# Fitting a two-helix minibinder to a DUF4440 protein

The target is a DUF4440 domain-containing protein from Bacteroidota: MSKKTSSMTKTLTSLLLIFLLAACAPKNSDYESEIRQVEQAFNDLAASKGIKEAFLTFADDSAVIVRNNQIYKGKSAIGSYFDQSTLQNITLTWEPEFIEVSEDGTLGYTYGPYHFQAEDSTGQQIKSEGLFHTVWKKKSDGSWKYVYD

The starting binder has 73 residues: DSEEDRRFARNLKGLAEMLEKRGLPEQALQQFRNELEFYKLLGSPYLVEKARKAVEEWEERVEREEREEREER

A model of the two together, with the target as the first chain:
């Protein structure tokens, strides 16, 4: 075996050991579990402290939300978007039906159903349903923050 | 086009297919319009073109359904 072949063999053997340890698909399912957990934490915070607090807490510094073709970039703009609402007693719940994580575990993609309920300024019930789409980025400290919603 | 870009495009297509199955073509159109603006910020010509084509396709679909509803009234 040449010196290069031996080096590649050691690298491949190390990759095979890592691959064999991940052969139970625990690494991909671990990332999906992390995303399910962050989506659940996001949902829980929205329920306990309101949607503005939740959206700001889970936003990356570079996050954008896009609503009605308008871009709200960064936490200040996102907060201002929610401050414009006159809706009361807001309930927003969602569950991802689809989760995909990039191979390096740094980007997560979710979409699934959401359910929205609120009251307008006259007390009339507002209900809406649809699908959400969120892009998550894993930060260097291991936390997930959304970059797009 | 990067692997990340191909993942974005695949996920956008999957979302649109799910919206179509649920009878929500107007929401699918709005989602593609939102993604188009996001992809412009990302600066990916590949993703912008994919989203632009999706917007065009879904604009035609929504307009056709609105016309059919008006004709039924």
């Amino acid at each position: 075996m040449s010196k290069k072949t031996s080096s590649m063999t050691k690298t491949l053997t190390s990759l095979l050991l890592i691959f064999l340890l991940a052969a139970c698909a625990p690494k991909n399912s671990d990332y999906e579990s992390e995303i399910r957990q962050v989506e659940q934490a996001f949902n829980d915070l929205a329920a306990s402290k309101g949607i503005k607090e939740a959206f700001l807490t889970f936003a990356d510094d570079s996050a954008v939300i896009v609503r009605n073709n308008q871009i709200y970039k960064g936490k200040s703009a996102i907060g201002s978007y929610f401050d414009q609402s006159t809706l009361q007693n807001i309930t927003l719940t969602w569950e991802p039906e689809f989760i995909e994580v990039s191979e390096d575990g740094t980007l997560g993609y979710t979409y699934g159903p959401y359910h929205f309920q609120a009251e307008d300024s006259t007390g009339q019930q507002i209900k809406s349903e649809g699908l959400f789409h969120t892009v998550w980025k894993k930060k260097s400290d291991g936390s997930w923050k959304y970059v797009y919603d | 086009d990067s692997e990340e870009d191909r993942r974005f495009a695949r996920n956008l297509k999957g979302l649109a297919e799910m919206l179509e199955k649920r009878g929500l073509p107007e929401q699918a159109l709005q989602q593609f319009r939102n993604e188009l603006e996001f992809y412009k910020l990302l600066g990916s010509p590949y993703l912008v073109e994919k989203a632009r084509k999706a917007v065009e396709e879904w604009e035609e679909r929504v307009e056709r359904e609105e016309r059919e509803e008006r004709e039924e009234r």

The site is mostly β-strand. Binder helix 1 lies along target Tyr109, Tyr111 and Leu131, near the acidic Glu97 and Glu100, while helix 2 covers target Val64, Val66, Ile71 and Tyr148. Below, residues numbered up to 41 are the binder's, and those from 64 upward are the target's.

Every structure and outcome here is a computer prediction, with nothing measured at the bench. Each mutant is compared with the parent, meaning the best design so far.

## Around target Leu131

Q: Is M18Y/Q27E good or bad for binding?

A: Good, by prediction, and it becomes the parent. Tyr18 keeps methionine's packing on target Tyr111 and Leu131, reaches Gly112 and hydrogen-bonds to Glu97, as suits a ring with a polar tip. Residue 27 moves its hydrogen bond from the backbone of target Glu129 to that of Leu131. The pose also shifts, so credit is hard to divide.

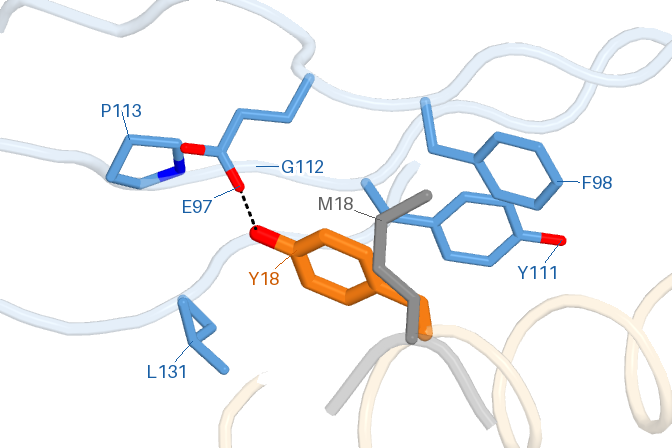
M18Y near target Glu97, Tyr111 and Leu131, with the old side chain gray, the new one orange and target residues blue. Here and below, any dashes link polar atoms that lie close in one sampled model; a bond that most other predictions lack is treated as absent in the text.

## The valine patch, His133 and Tyr148

Q: How does N34S/F38Q stack up against the parent?

A: Far behind in predicted binding. In the parent, Asn34 rests on target Val66, and Phe38 on Val64 and Tyr148. The mutant has no reliable pose, plausibly because smaller, polar replacements cover this greasy patch poorly.

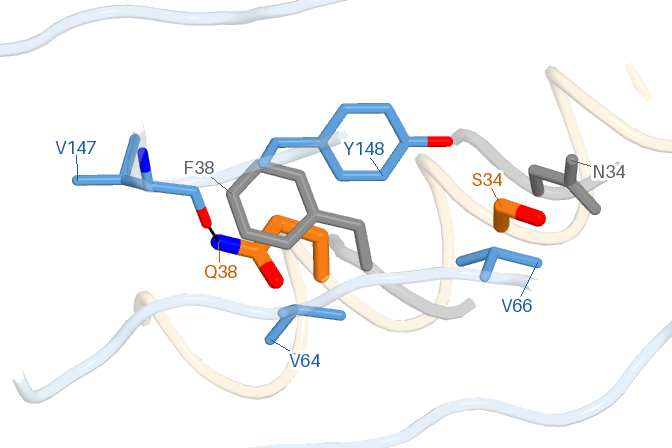
F38Q and N34S with target Val64, Val66 and Tyr148.

Q: Where does R10T/N34Q/E35N land?

A: Far below the parent in the prediction. Asn35 lacks glutamate's hydrogen bond to target His133, Gln34 only grazes Val66, and position 10 stays marginal. The pose shifts, and bonds to target Asn69 and Leu131 disappear.

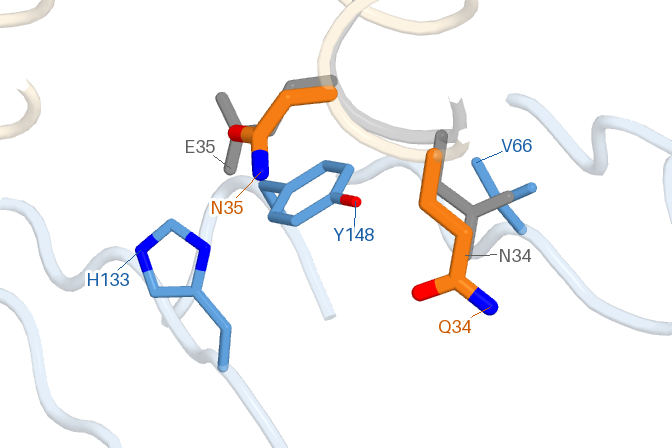
E35N and N34Q with target Val66, His133 and Tyr148.

Q: Does L15V/E35D help or hurt?

A: It is predicted to hurt badly. Val15 still touches target Tyr111 and His133, and Asp35 hydrogen-bonds to His133 and Tyr148. Binder Asn11, however, loses its bonds to Tyr111. Shortening both side chains may disturb how helix 1 sits.

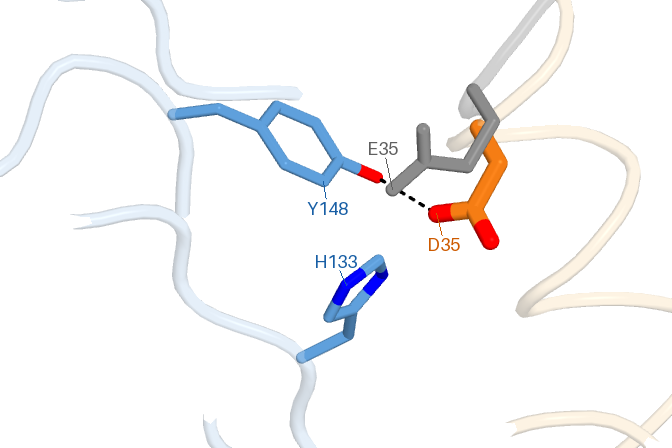
E35D with target His133 and Tyr148.

## Across both helices

Q: How does L19I/R22M compare with the parent?

A: It falls behind in modelled binding. Ile19 makes firmer contact with target Leu131 than leucine does, but neutral Met22 gives up arginine's salt bridge to Glu97 and its packing on Leu131. The lost charge pair is a likely cost.

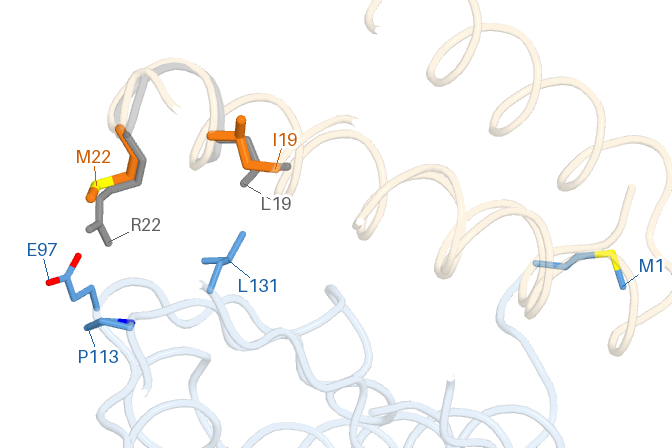
R22M and L19I with target Glu97, Pro113 and Leu131.

Q: Where does Q30Y/F38G end up?

A: Far below the parent, with no dependable pose predicted. The parent's Gln30 hydrogen-bonds to target Asn69, and its Phe38 covers Val64 and Tyr148. Glycine removes that cover and tends to loosen helices, though Tyr30 may share the blame.

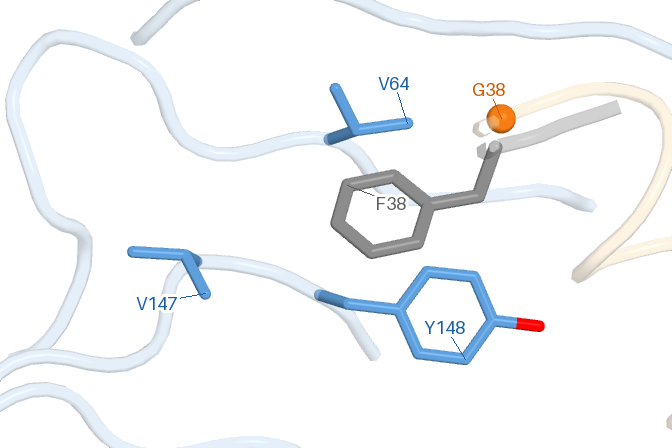
F38G, overlaid on the parent's pose, with target Val64, Val147 and Tyr148.

Q: Is R22A/E35N good or bad for binding?

A: Bad, the prediction says. Ala22 touches target Leu131 but cannot pair with Glu97, while Asn35 trades a hydrogen bond to His133 for bonds to Tyr148. Both mutants lacking Arg22 trail, which hints that its charge matters.

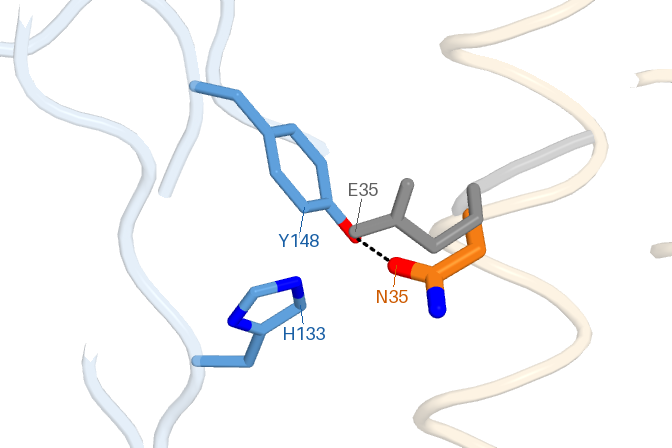
E35N with target His133 and Tyr148.

Q: How does R7L/E37F stack up?

A: Far behind in expected binding. Arg7 forms a salt bridge with target Asp104 and hydrogen bonds with Thr106 and Tyr109, whereas Leu7 merely rests on Ser102. Phe37 adds Asn69 to the existing Ile71 contact, apparently too little to compensate.

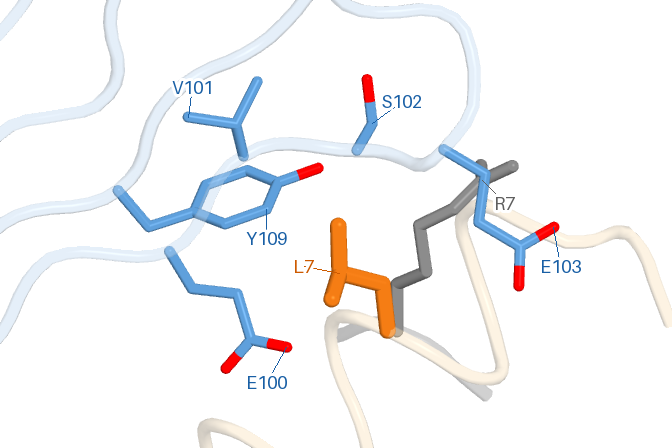
R7L near target Glu100, Ser102, Glu103 and Tyr109.

Q: Where does A28G/E35L/E37L land?

A: Above the parent in predicted binding, so all three swaps carry forward. Leu35 gives up the hydrogen bond to target His133 but stays on Tyr148, and Leu37 touches Asn69 as well as Ile71. Position 28 has no lasting contact before or after. Leucines probably suit this largely nonpolar surface because burying a glutamate means stripping water from its charge.

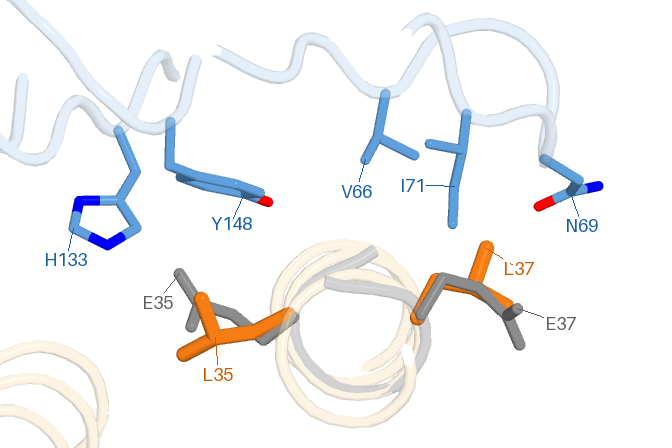
E35L and E37L with target Asn69, Ile71, His133 and Tyr148.

Q: Does R7F/N11W/F38L help or hurt?

A: It hurts greatly in the model. The new rings pack widely, including on target Tyr109 and Val135, but Arg7's salt bridge and the hydrogen bonds from positions 7 and 11 vanish. Leu38 keeps Tyr148 and loses Val64. Added bulk seems a poor substitute for matched polar contacts.

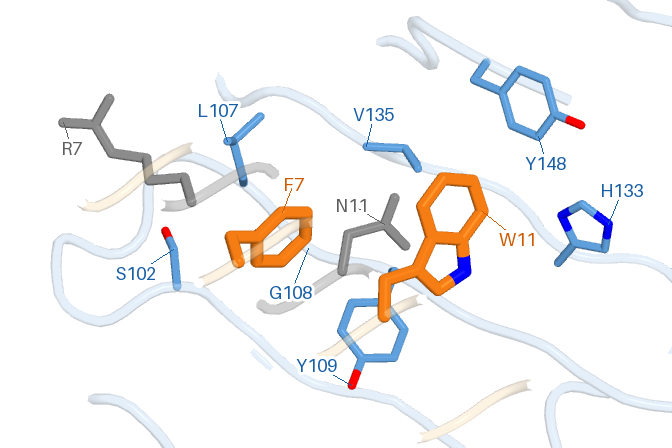
R7F and N11W with target Leu107, Tyr109, His133 and Val135.

Q: How does L35K/F38L measure up?

A: Far behind, and the prediction settles on no trustworthy pose. Lysine puts a charge where leucine meets target Tyr148, and Leu38 offers Val64 and Tyr148 less surface than phenylalanine. Either could be responsible.

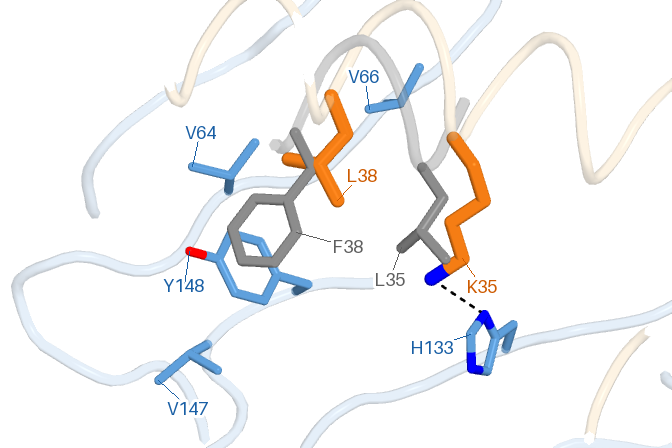
F38L and L35K with target Val64, His133 and Tyr148.

Q: Where does R7K/E17R/L35P fall?

A: Far below the parent in computed binding. Lys7 preserves arginine's polar contacts, and Arg17 removes a like-charge encounter with target Glu100. Pro35, though, scarcely reaches Tyr148, and a mid-helix proline disrupts backbone hydrogen bonding, making it the likeliest culprit.

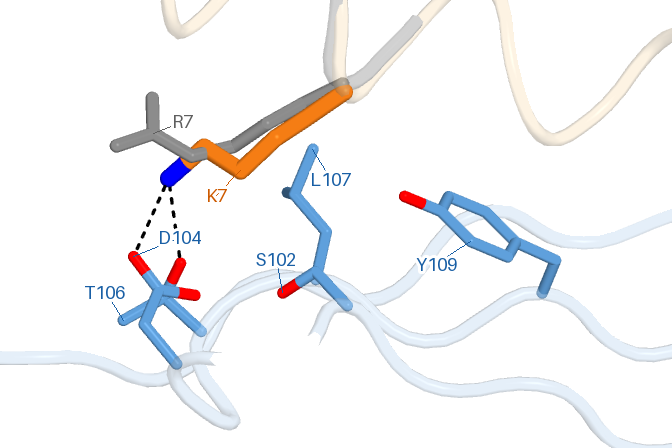
R7K with target Ser102, Asp104, Thr106 and Tyr109.

## Along helix 2

Q: Is E27A/L41P good or bad for binding?

A: Neither, by prediction, and the parent stays. Ala27 still touches target Leu131 without the backbone hydrogen bond. Pro41 loses leucine's contacts with Val64 and Lys73 and only brushes Ile71. The contacts don't explain this tolerance, though the lost ones may be peripheral.

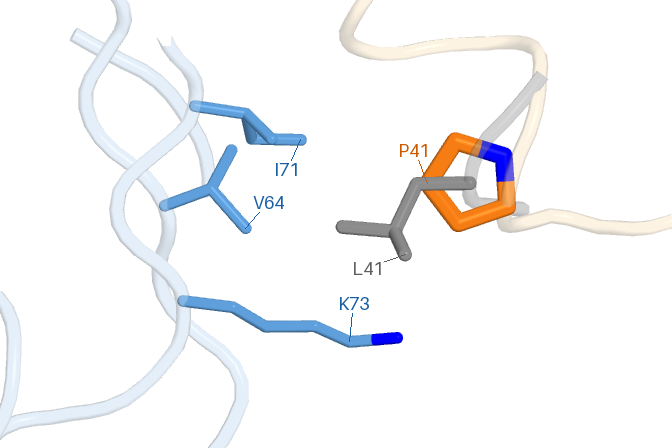
L41P with target Val64, Ile71 and Lys73.

Q: How does E27Q/L35E stack up?

A: Behind the parent in predicted binding. Gln27 keeps the bond to target Leu131's backbone, and Glu35 regains its bond to His133 while still touching Tyr148. With position 27 little changed, this suggests that leucine serves position 35 better than a charged hydrogen-bonding group.

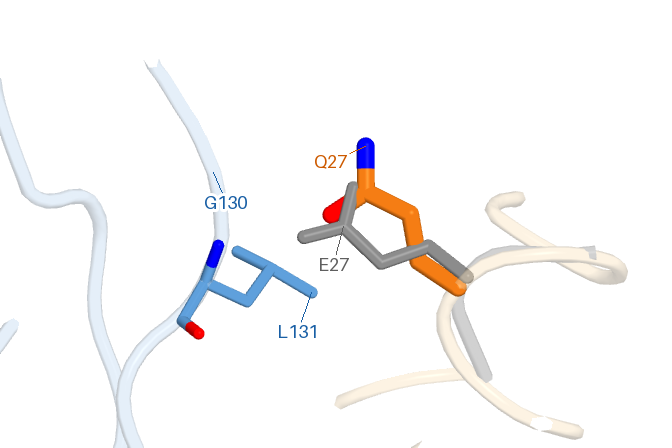
E27Q with target Gly130 and Leu131.

## The acidic loop and the aromatic residues

Q: Where does R7K/G14T land?

A: Above the parent in the prediction, and it takes over. Lys7 retains arginine's links to target Asp104, Thr106 and Tyr109, and binder Glu4 gains a salt bridge to Lys137. Where glycine hardly meets the target, Thr14 packs on Phe98 and Tyr111 and hydrogen-bonds to the latter. Filling that gap is a plausible gain, though neither swap is tested alone.

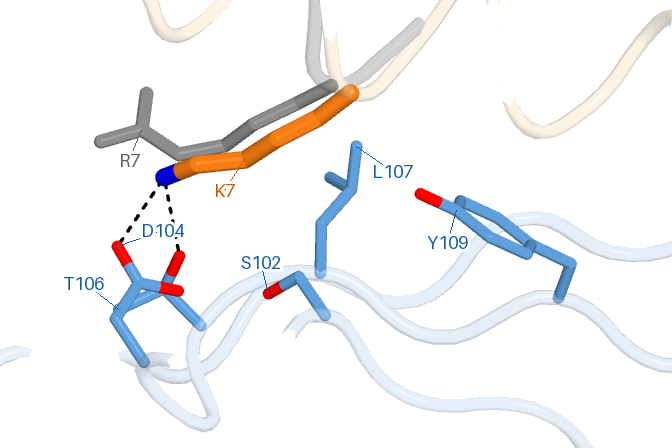
R7K with target Asp104, Thr106, Leu107 and Tyr109.

Q: Does E27Y/F38S help or hurt?

A: It is expected to hurt severely. Tyr27 loses both the bond and the packing with target Leu131. Ser38 touches Tyr148 but misses Val64 and Val147. Since alanine is tolerated at 27, suspicion falls on tyrosine's bulk or the missing Phe38 ring.

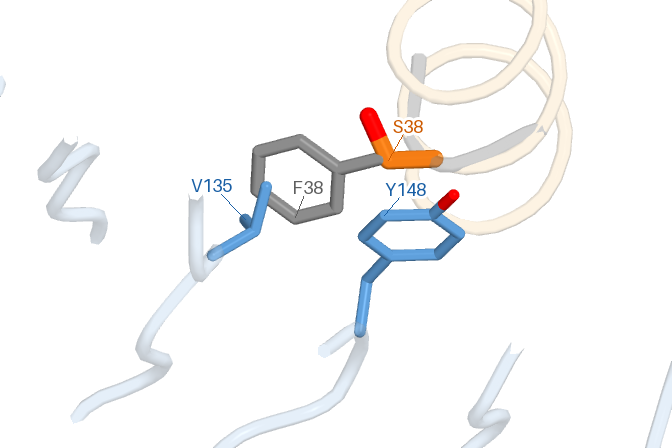
F38S with target Val135 and Tyr148.

Q: How does K7R/Y18M compare?

A: Far behind in modelled binding. The pose shifts: Met18 sits on target Glu100 and Tyr109, without tyrosine's bond to Glu97, and Arg7 ends up beside the like-charged Lys137 instead of pairing with Asp104. Arginine works in earlier parents, so losing Tyr18 is the likelier cause.

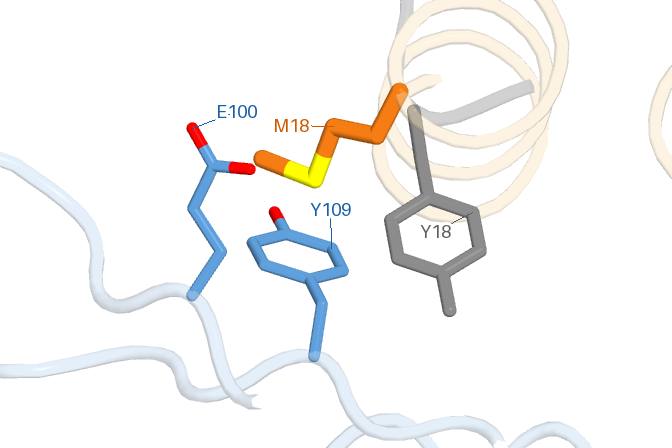
Y18M with target Glu100 and Tyr109.

Q: Where does F8E/N11L land?

A: Far below the parent in predicted binding. Glu8 touches target Tyr109 in place of phenylalanine's contact with Leu107. Leu11 keeps a main-chain bond to Tyr111, but its side chain cannot make asparagine's bonds to Tyr111 and His133. Both swaps appear mismatched to their neighbors.

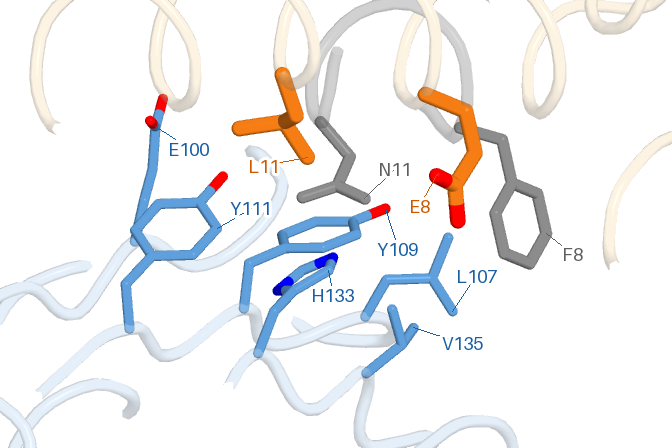
N11L and F8E with target Leu107, Tyr109, Tyr111 and His133.

## What the target asks of a binder

The best design carries R7K/G14T/M18Y/Q27E/A28G/E35L/E37L and is predicted to bind far better than the start, with a confidently modelled interface.

Its sequence is: DSEEDRKFARNLKTLAEYLEKRGLPEEGLQQFRNLLLFYKLLGSPYLVEKARKAVEEWEERVEREEREEREER

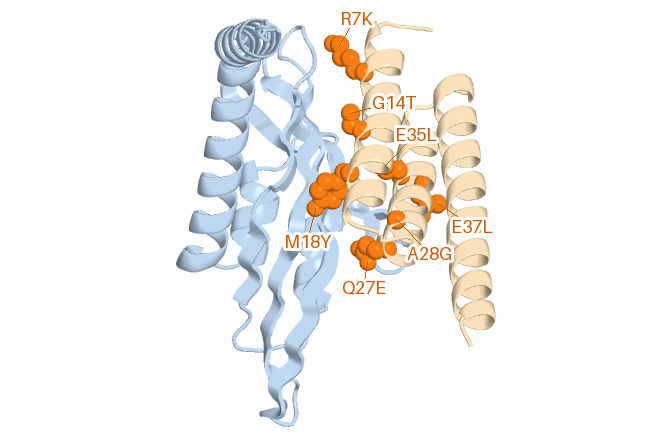
The final complex, with the target pale blue, the binder pale orange and side chains that differ from the start as orange spheres.

Because the swaps come in groups, preferences at single positions are inferences. On helix 1, the predictions favor positive charges at 7 and 22, facing target Asp104 and Glu97. Between them, they favor side chains that both pack and hydrogen-bond: Asn11 and Thr14 against target Tyr111, and Tyr18 reaching Glu97.

On helix 2, they favor nonpolar cover: Phe38 over target Val64, Val147 and Tyr148, Leu35 on Tyr148, and Leu37 on Ile71. Positions 27 and 41 look more forgiving.

The predictions argue against shrinking Phe38, putting a charge or proline at 35, and trading the polar side chains at 7, 11 or 22 for hydrophobic ones.